# Point mutations in a minibinder against BadR

The target is the transcriptional activatory protein BadR from Betaproteobacteria.

Target sequence: MATQEFVDSYLPYLLARASFTISSEFHAQVEAAGLTVSEWRILASLSGVKQRTVGELAEIVLAKQPTVTKMVLRMETDNLVIRTPCTQDKRQAWVSLTPAGQKLVKPLLKKAQQHEQKVLALLGPAHSTSLKSILQKLIVKA

Starting binder sequence: MPKVNREWLREFLERRGIPYSERDFNELYDELMDDSPEGLHTEEEVLDAAADVFDPAPVFLARLQ

Modelled complex:
């Protein structure tokens, strides 16, 4: 068990606390829209792109591919996404938004962007830009 | 190894401070029962499944405690 003083300055803890603080404010709006957090993350990951494989989705949403496959199948039943076969790999499928999925996620994306801007305003413009650059370096080097 | 049921899972998540909606909870429970119909999972397996289904940040925080 980590001590409170170590945990207060330990980088992975600070990152997790910040992520939780920021995202929990928005997840209430996800719930109000009738979505699970996983459905929101998949829909958001598919916005602005033609398609992604299930493997790409799993990497983006930080979940195991079998779990994402089950989620995508359920979302297809709900007419939020469409799967098409990946001819090069039978274990993969291409996933894209339906028009219904796009209609559902667009207002949430606007709200997510507005929420992010409120959070970033607390930091000021210089720190906001630096923070994202620093986080991207940590993600790539990891 | 605990036998996971709904009441045990709620106490497990709440004791660790992992927030959930009922939709997210039902998805997690269904995943755990699909993987093991007898409900036999280690606590680490339950946290791994929660990290897949939920936002992983609060699960990571719970593991630090």
């Amino acid at each position: 068990m980590a001590t409170q003083e170590f945990v207060d300055s330990y980088l992975p803890y600070l990152l997790a606390r910040a992520s939780f603080t920021i995202s929990s404010e928005f997840h209430a709006q996800v719930e109000a829209a009738g979505l699970t957090v996983s459905e929101w993350r998949i829909l958001a990951s598919l916005s602005g792109v033609k398609q992604r494989t299930v493997g790409e989705l799993a990497e983006i949403v930080l979940a195991k591919q079998p779990t994402v496959t089950k989620m995508v199948l359920r979302m297809e039943t709900d007419n939020l996404v469409i799967r098409t076969p990946c001819t090069q790999d039978k274990r993969q499928a291409w996933v894209s938004l339906t028009p219904a999925g796009q209609k559902l996620v667009k207002p949430l994306l606007k709200k997510a962007q507005q929420h992010e801007q409120k959070v970033l305003a607390l930091l000021g413009p210089a720190h906001s830009t630096s923070l994202k650059s620093i986080l991207q370096k940590l993600i790539v080097k990891a | 190894m605990p036998k996971v049921n709904r009441e045990w899972l709620r106490e497990f998540l709440e004791r660790r401070g992992i927030p959930y909606s009922e939709r997210d909870f039902n998805e997690l429970y269904d995943e755990l029962m699909d993987d093991s119909p007898e409900g036999l999972h280690t606590e680490e397996e339950v946290l791994d499944a929660a990290a897949d289904v939920f936002d992983p940040a609060p699960v990571f925080l719970a593991r630090l405690q």

All structures and binding outcomes described here are computed, not measured.

## Step 1: threonine in place of Asp24

With threonine in place of binder Asp24, predicted affinity decreases, and the starting design remains the reference. This helix 2 aspartate lies against target Thr36 and Val37 and hydrogen-bonds to the Val37 backbone. The variant cannot be placed reliably, perhaps because threonine fails to reproduce that bond.

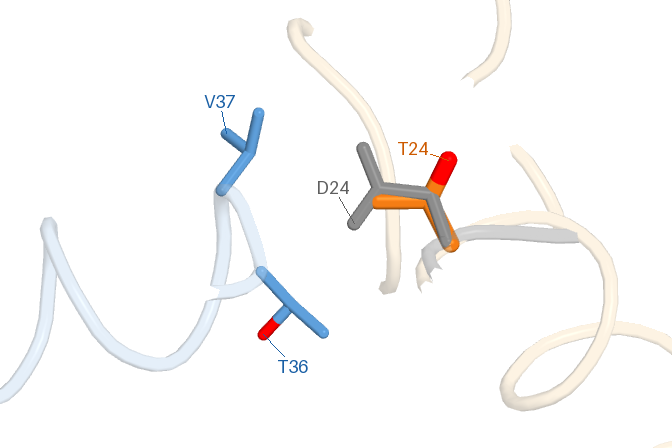
Threonine (orange) in place of Asp24 (gray), overlaid on the reference pose, with target Thr36 and Val37 (blue). In every panel, a dashed line is a polar contact in that particular model; the discussion ignores those that don't recur across predictions.

## Step 2: alanine in place of Val53

Computed binding goes down with alanine in place of Val53, in helix 3. Valine only grazes target Ser38 and Met71, and the variant's binding mode is uncertain, so the contacts do not explain the loss.

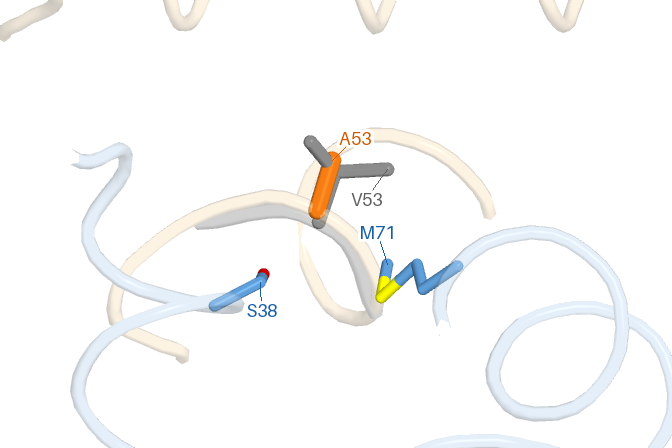
Alanine in place of Val53, with target Ser38 and Met71.

## Step 3: valine in place of Pro19

A binder with valine in place of Pro19 is predicted to bind more weakly. The loop proline rests on target Phe20, whereas the variant has no dependable placement. The rigid ring may help shape the loop for this contact.

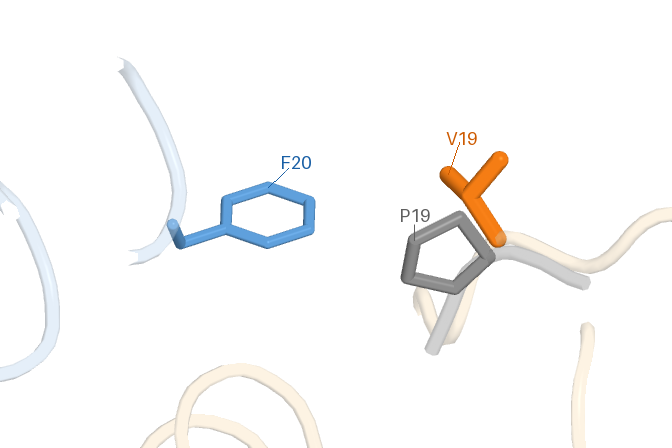
Valine in place of Pro19, with target Phe20.

## Step 4: serine in place of Glu31

Serine in place of binder Glu31 leaves predicted affinity about the same and is not kept. A salt bridge from helix 2 to target Lys70 gives way to a marginal contact, suggesting that this charge pair contributes little.

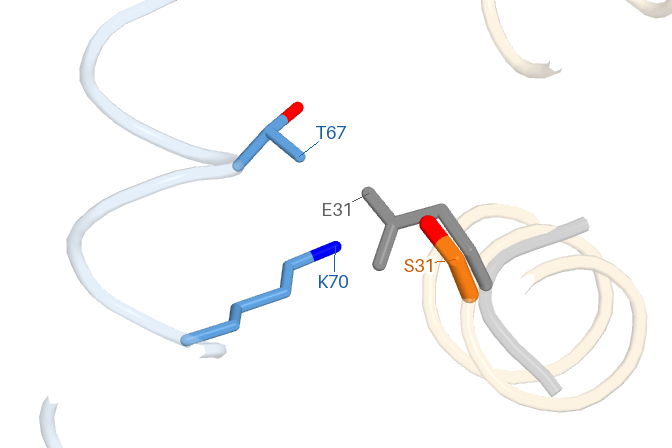
Serine in place of binder Glu31, with target Thr67 and Lys70.

## Step 5: tyrosine in place of Asp55

Tyrosine in place of Asp55 is inferior by the score. The aspartate, in the loop before helix 4, contacts target His27. No reliable complex emerges for the variant, possibly because the aromatic ring needs more room than the site offers.

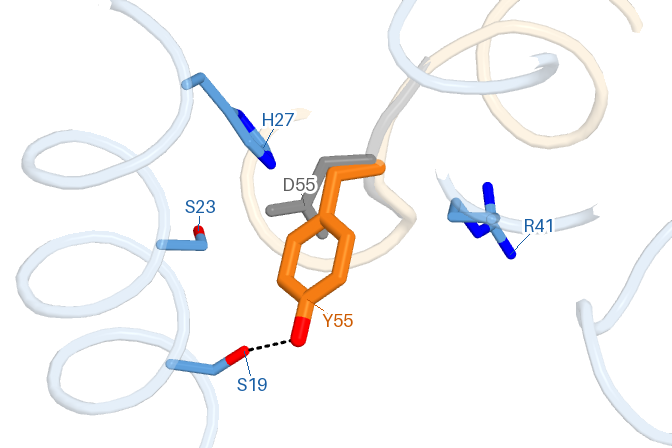
Tyrosine in place of Asp55, with target Ser19, Ser23, His27 and Arg41.

## Step 6: tyrosine in place of Leu64

Computed binding is essentially unchanged with tyrosine in place of Leu64, so leucine stays. In helix 4, tyrosine preserves the contact with target Tyr13 and also reaches target Val7 and Tyr10. The broader contact brings no evident benefit.

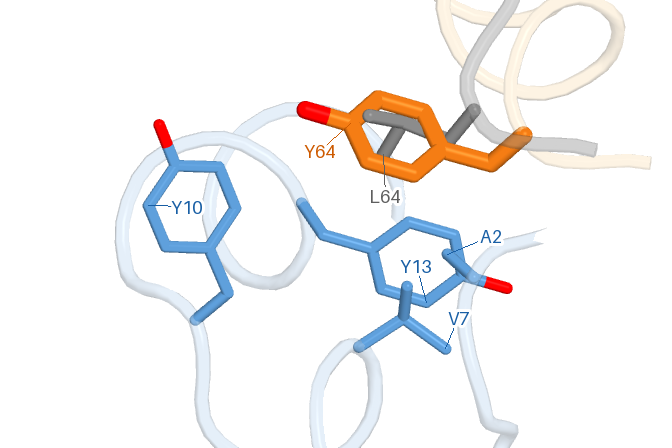
Tyrosine in place of Leu64, with target Ala2, Val7, Tyr10 and Tyr13.

## Step 7: leucine in place of Asp55

Predicted affinity decreases with leucine in place of Asp55. Aspartate lies against target His27, but the leucine variant's contacts cannot be assigned. Together with the tyrosine result, this suggests that the loop position tolerates bulk poorly.

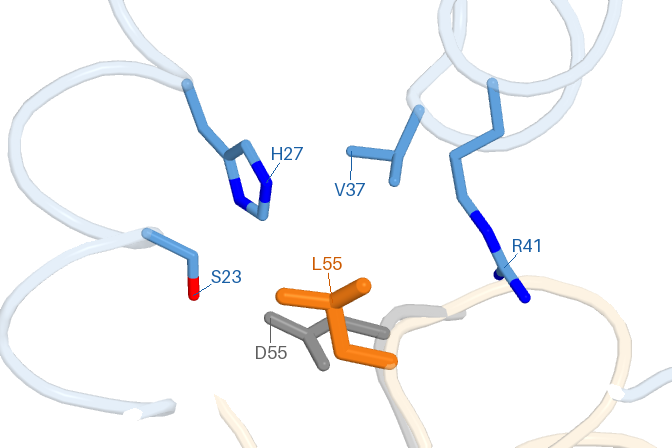
Leucine in place of Asp55, with target Ser23, His27, Val37 and Arg41.

## Step 8: tryptophan in place of Pro58

Tryptophan in place of Pro58, in helix 4, is comparable by the score and is not adopted. It retains the contact with target Phe20, reaches His27 and hydrogen-bonds to Ser23. Meanwhile, binder Asp55 and Ala57 lose their respective contacts with target His27 and Phe20, which may offset the gains.

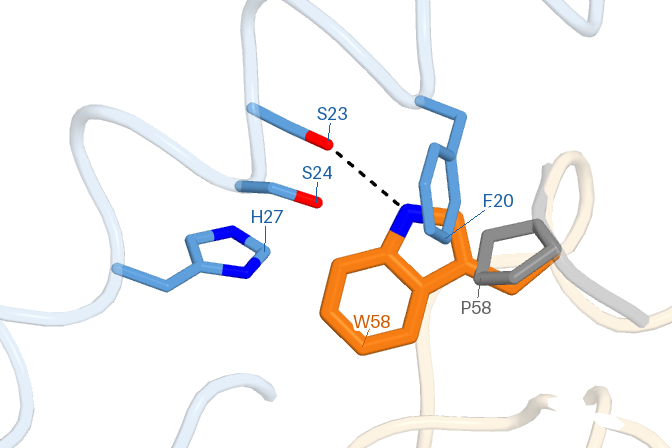
Tryptophan in place of Pro58, with target Phe20, Ser23, Ser24 and His27.

## Step 9: tryptophan in place of Ala57

With tryptophan in place of Ala57, computed binding goes down. The alanine methyl group on helix 4 fits against target Ala16 and Phe20. The variant lacks a well-defined binding mode, plausibly because an indole overfills this space.

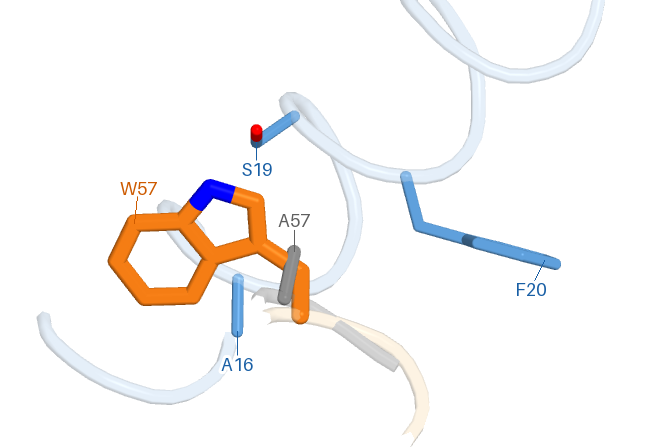
Tryptophan in place of Ala57, with target Ala16, Ser19 and Phe20.

## Step 10: tyrosine in place of Leu61

The design with tyrosine in place of Leu61 is predicted to bind more weakly. This helix 4 leucine nestles among target Tyr13, Ala16, Arg17 and Phe20. The variant's position is uncertain, and a longer, flat side chain with a polar tip may suit that hollow poorly.

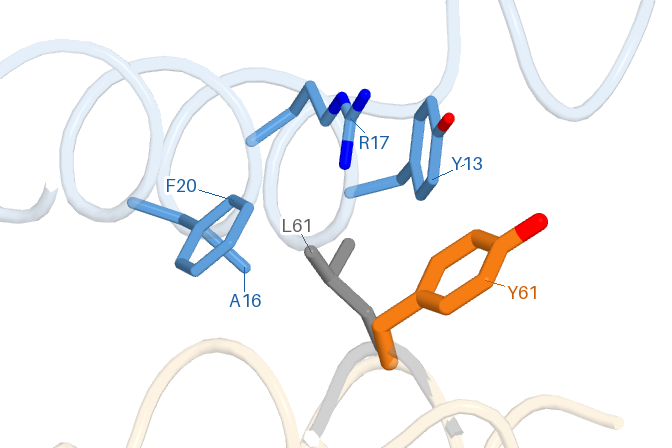
Tyrosine in place of Leu61, with target Tyr13, Ala16, Arg17 and Phe20.

## Step 11: methionine in place of Asp52

Methionine in place of Asp52 is inferior by the score. From helix 3, aspartate contacts target Ala63, Lys64 and Thr67, forming a salt bridge with Lys64 and hydrogen bonds to the Lys64 backbone and to Thr67. The variant yields no trustworthy complex, probably because methionine cannot sustain this polar network.

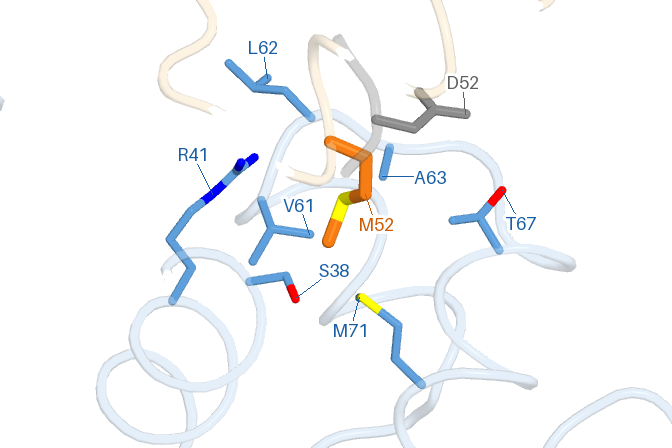
Methionine in place of Asp52, with target residues including Leu62, Ala63, Thr67 and Met71.

## Step 12: asparagine in place of Asp52

With asparagine in place of Asp52, predicted affinity decreases. The amide resembles aspartate in size and can form hydrogen bonds, but not the salt bridge to target Lys64. Although the new contacts are unresolved, the result points to a need for the carboxylate itself.

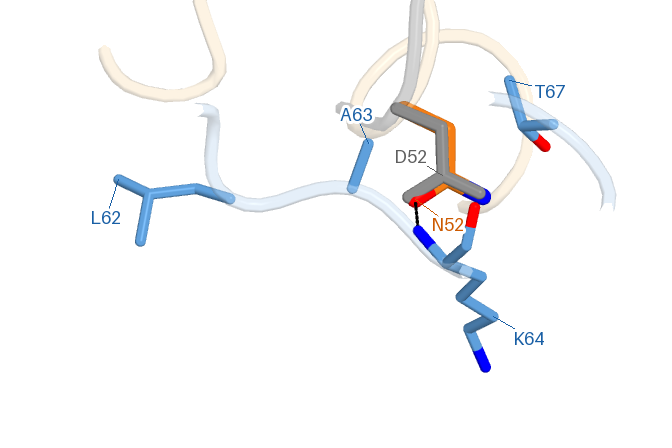
Asparagine in place of Asp52, with target Leu62, Ala63, Lys64 and Thr67.

## Step 13: valine in place of Pro58

Computed binding holds steady with valine in place of Pro58, and proline is retained. Either residue rests on target Phe20, although with valine, binder Ala57 loses its own contact with that ring. Position 58 appears tolerant of different nonpolar shapes.

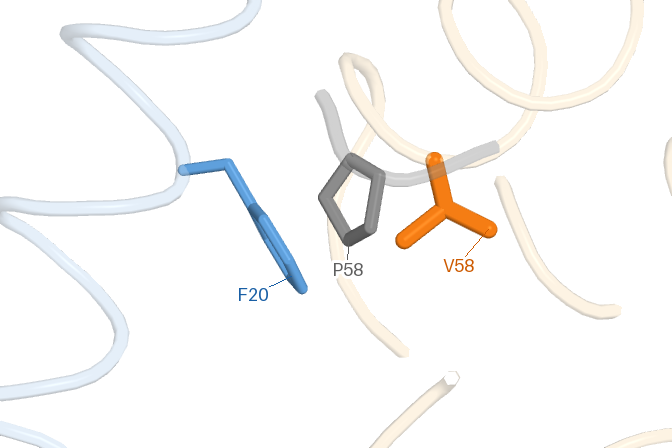
Valine in place of Pro58, with target Phe20.

## Step 14: proline in place of Asp52

The variant with proline in place of Asp52 is predicted to bind more weakly. Its arrangement on the target is unclear. Proline removes the carboxylate that engages target Lys64 and Thr67, and may also distort helix 3.

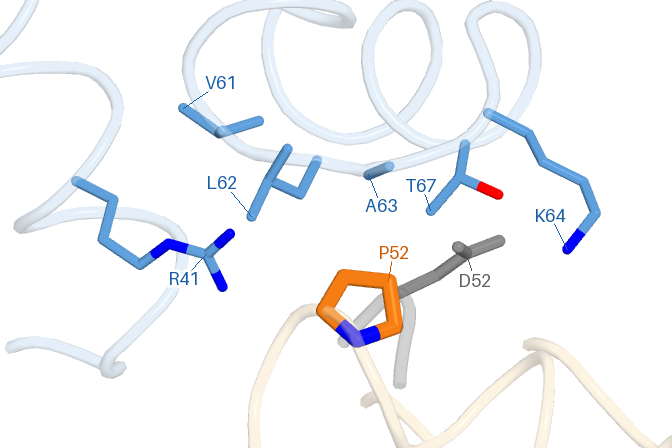
Proline in place of Asp52, overlaid on the reference pose, with target residues including Ala63, Lys64 and Thr67.

## Step 15: phenylalanine in place of Glu31

Predicted affinity increases with phenylalanine in place of binder Glu31, and this variant becomes the reference. The salt bridge to target Lys70 is exchanged for packing against Thr67 and Lys70. Since serine removes the same charge without effect, the gain probably comes from the ring covering the nonpolar parts of these side chains.

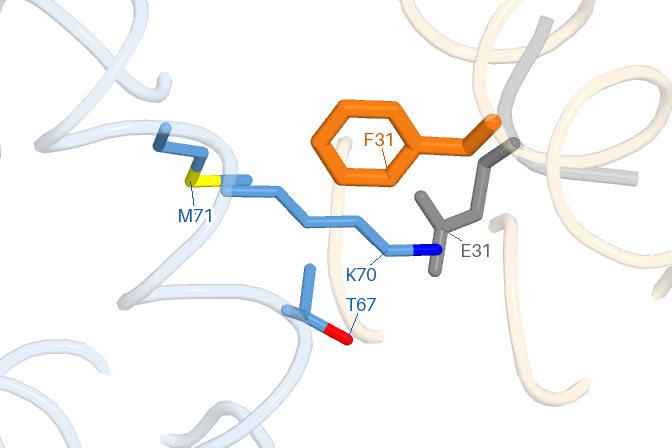
Phenylalanine in place of binder Glu31, with target Thr67, Lys70 and Met71.

## Step 16: glycine in place of Asp55

With glycine in place of Asp55, computed binding goes up sharply, and the mutation joins Phe31 in the reference. Contact with target His27 gives way to a faint touch on target Arg41. Binder Glu27 loses its hydrogen bond to target Thr36, and binder Asp34 its salt bridge to target Lys70.

These changes do not account for the gain. Glycine may relieve crowding or permit a loop conformation that is unfavorable for aspartate, tyrosine and leucine.

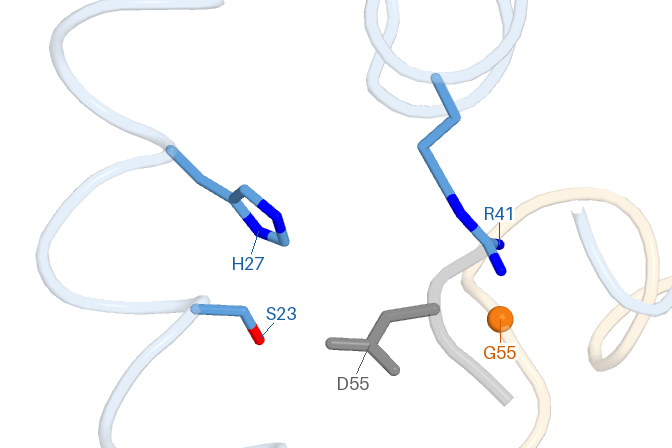
Glycine in place of Asp55, with target Ser23, His27 and Arg41.

## Step 17: aspartate in place of Glu27

Aspartate in place of Glu27 is inferior to the new reference by the score and is set aside. The helix 2 glutamate contacts target Thr36 and hydrogen-bonds to Ser38, despite lying near the like-charged target Glu39. Aspartate keeps the Thr36 contact but trades the hydrogen bond for a salt bridge to target Arg74.

Elsewhere, the binder's Val53 backbone gains a hydrogen bond to target Ser38, while binder Phe31 loses a contact it makes with target Met71 in the reference. The losses may outweigh the new polar interactions.

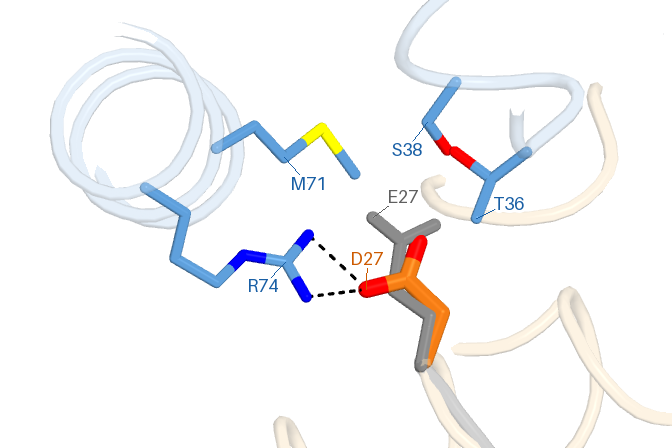
Aspartate in place of Glu27, with target Thr36, Ser38, Met71 and Arg74.

## Step 18: glutamate in place of Asp34

The binder with glutamate in place of Asp34 is predicted to bind more tightly and becomes the reference. On helix 2, aspartate only brushes target Lys70, while glutamate brushes both Lys70 and Arg74. Such light contacts explain little, though the longer acid may sit more favorably near these positive charges.

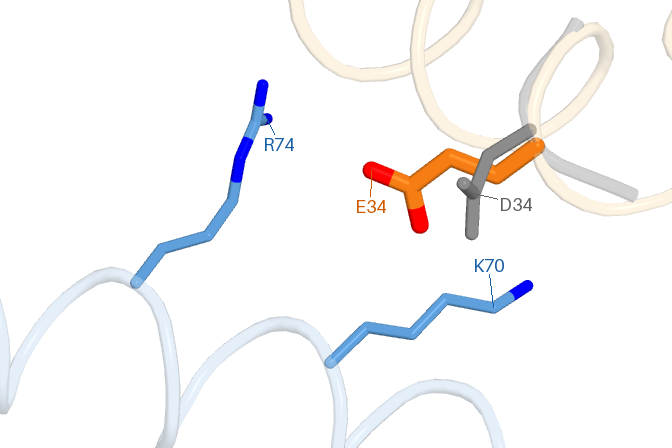
Glutamate in place of Asp34, with target Lys70 and Arg74.

## Step 19: glutamate in place of Asp24

With glutamate in place of Asp24, predicted affinity decreases greatly, so aspartate stays. Packing against target Thr36 and Val37 and the hydrogen bond to the Val37 backbone are lost, leaving only a glancing contact with Val37. As charge is conserved, this and the threonine result suggest that the site depends on aspartate's precise geometry.

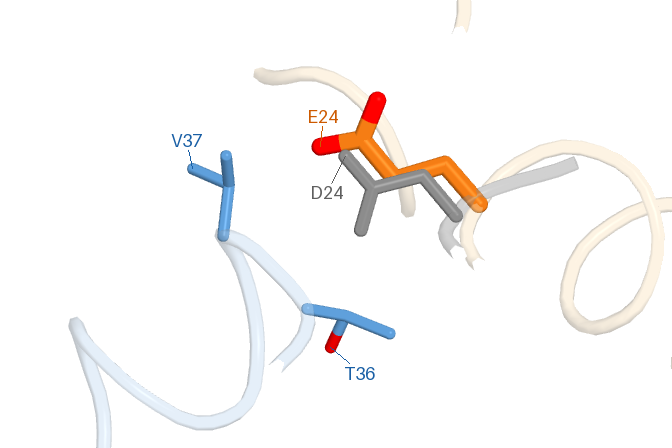
Glutamate in place of Asp24, with target Thr36 and Val37.

## Final design and preferences of the target

The best design in the series combines Phe31, Glu34 and Gly55. It is far superior to the start by the score, and its interface is predicted with confidence.

Final binder sequence: MPKVNREWLREFLERRGIPYSERDFNELYDFLMEDSPEGLHTEEEVLDAAADVFGPAPVFLARLQ

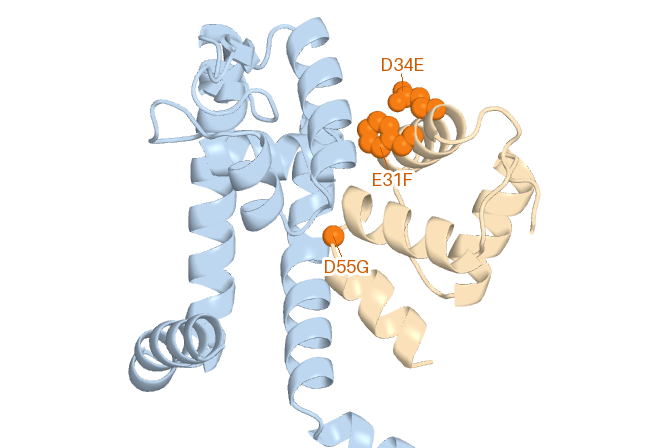
The final complex, with the target in pale blue, the binder in pale orange and side chains that differ from the start as orange spheres.

The predictions favor a binder with two aspartate anchors: Asp24 at the backbone of target Val37, and Asp52 at target Lys64 and Thr67. They also favor compact nonpolar side chains on the target helix spanning Tyr13 to Phe20, supplied by binder Pro19, Ala57 and Leu61. Binder positions 58 and 64 accept larger residues without benefit, and valine is preferred to alanine at 53.

On binder helix 2, the favored residues are phenylalanine at 31, which in the final complex covers target Thr67, Lys70, Met71 and Arg74, and glutamate rather than aspartate at 27 and 34. Glycine is preferred in the loop at 55. The predictions argue against bulk at 55 or 57, tyrosine at 61, and even conservative replacement of either aspartate anchor.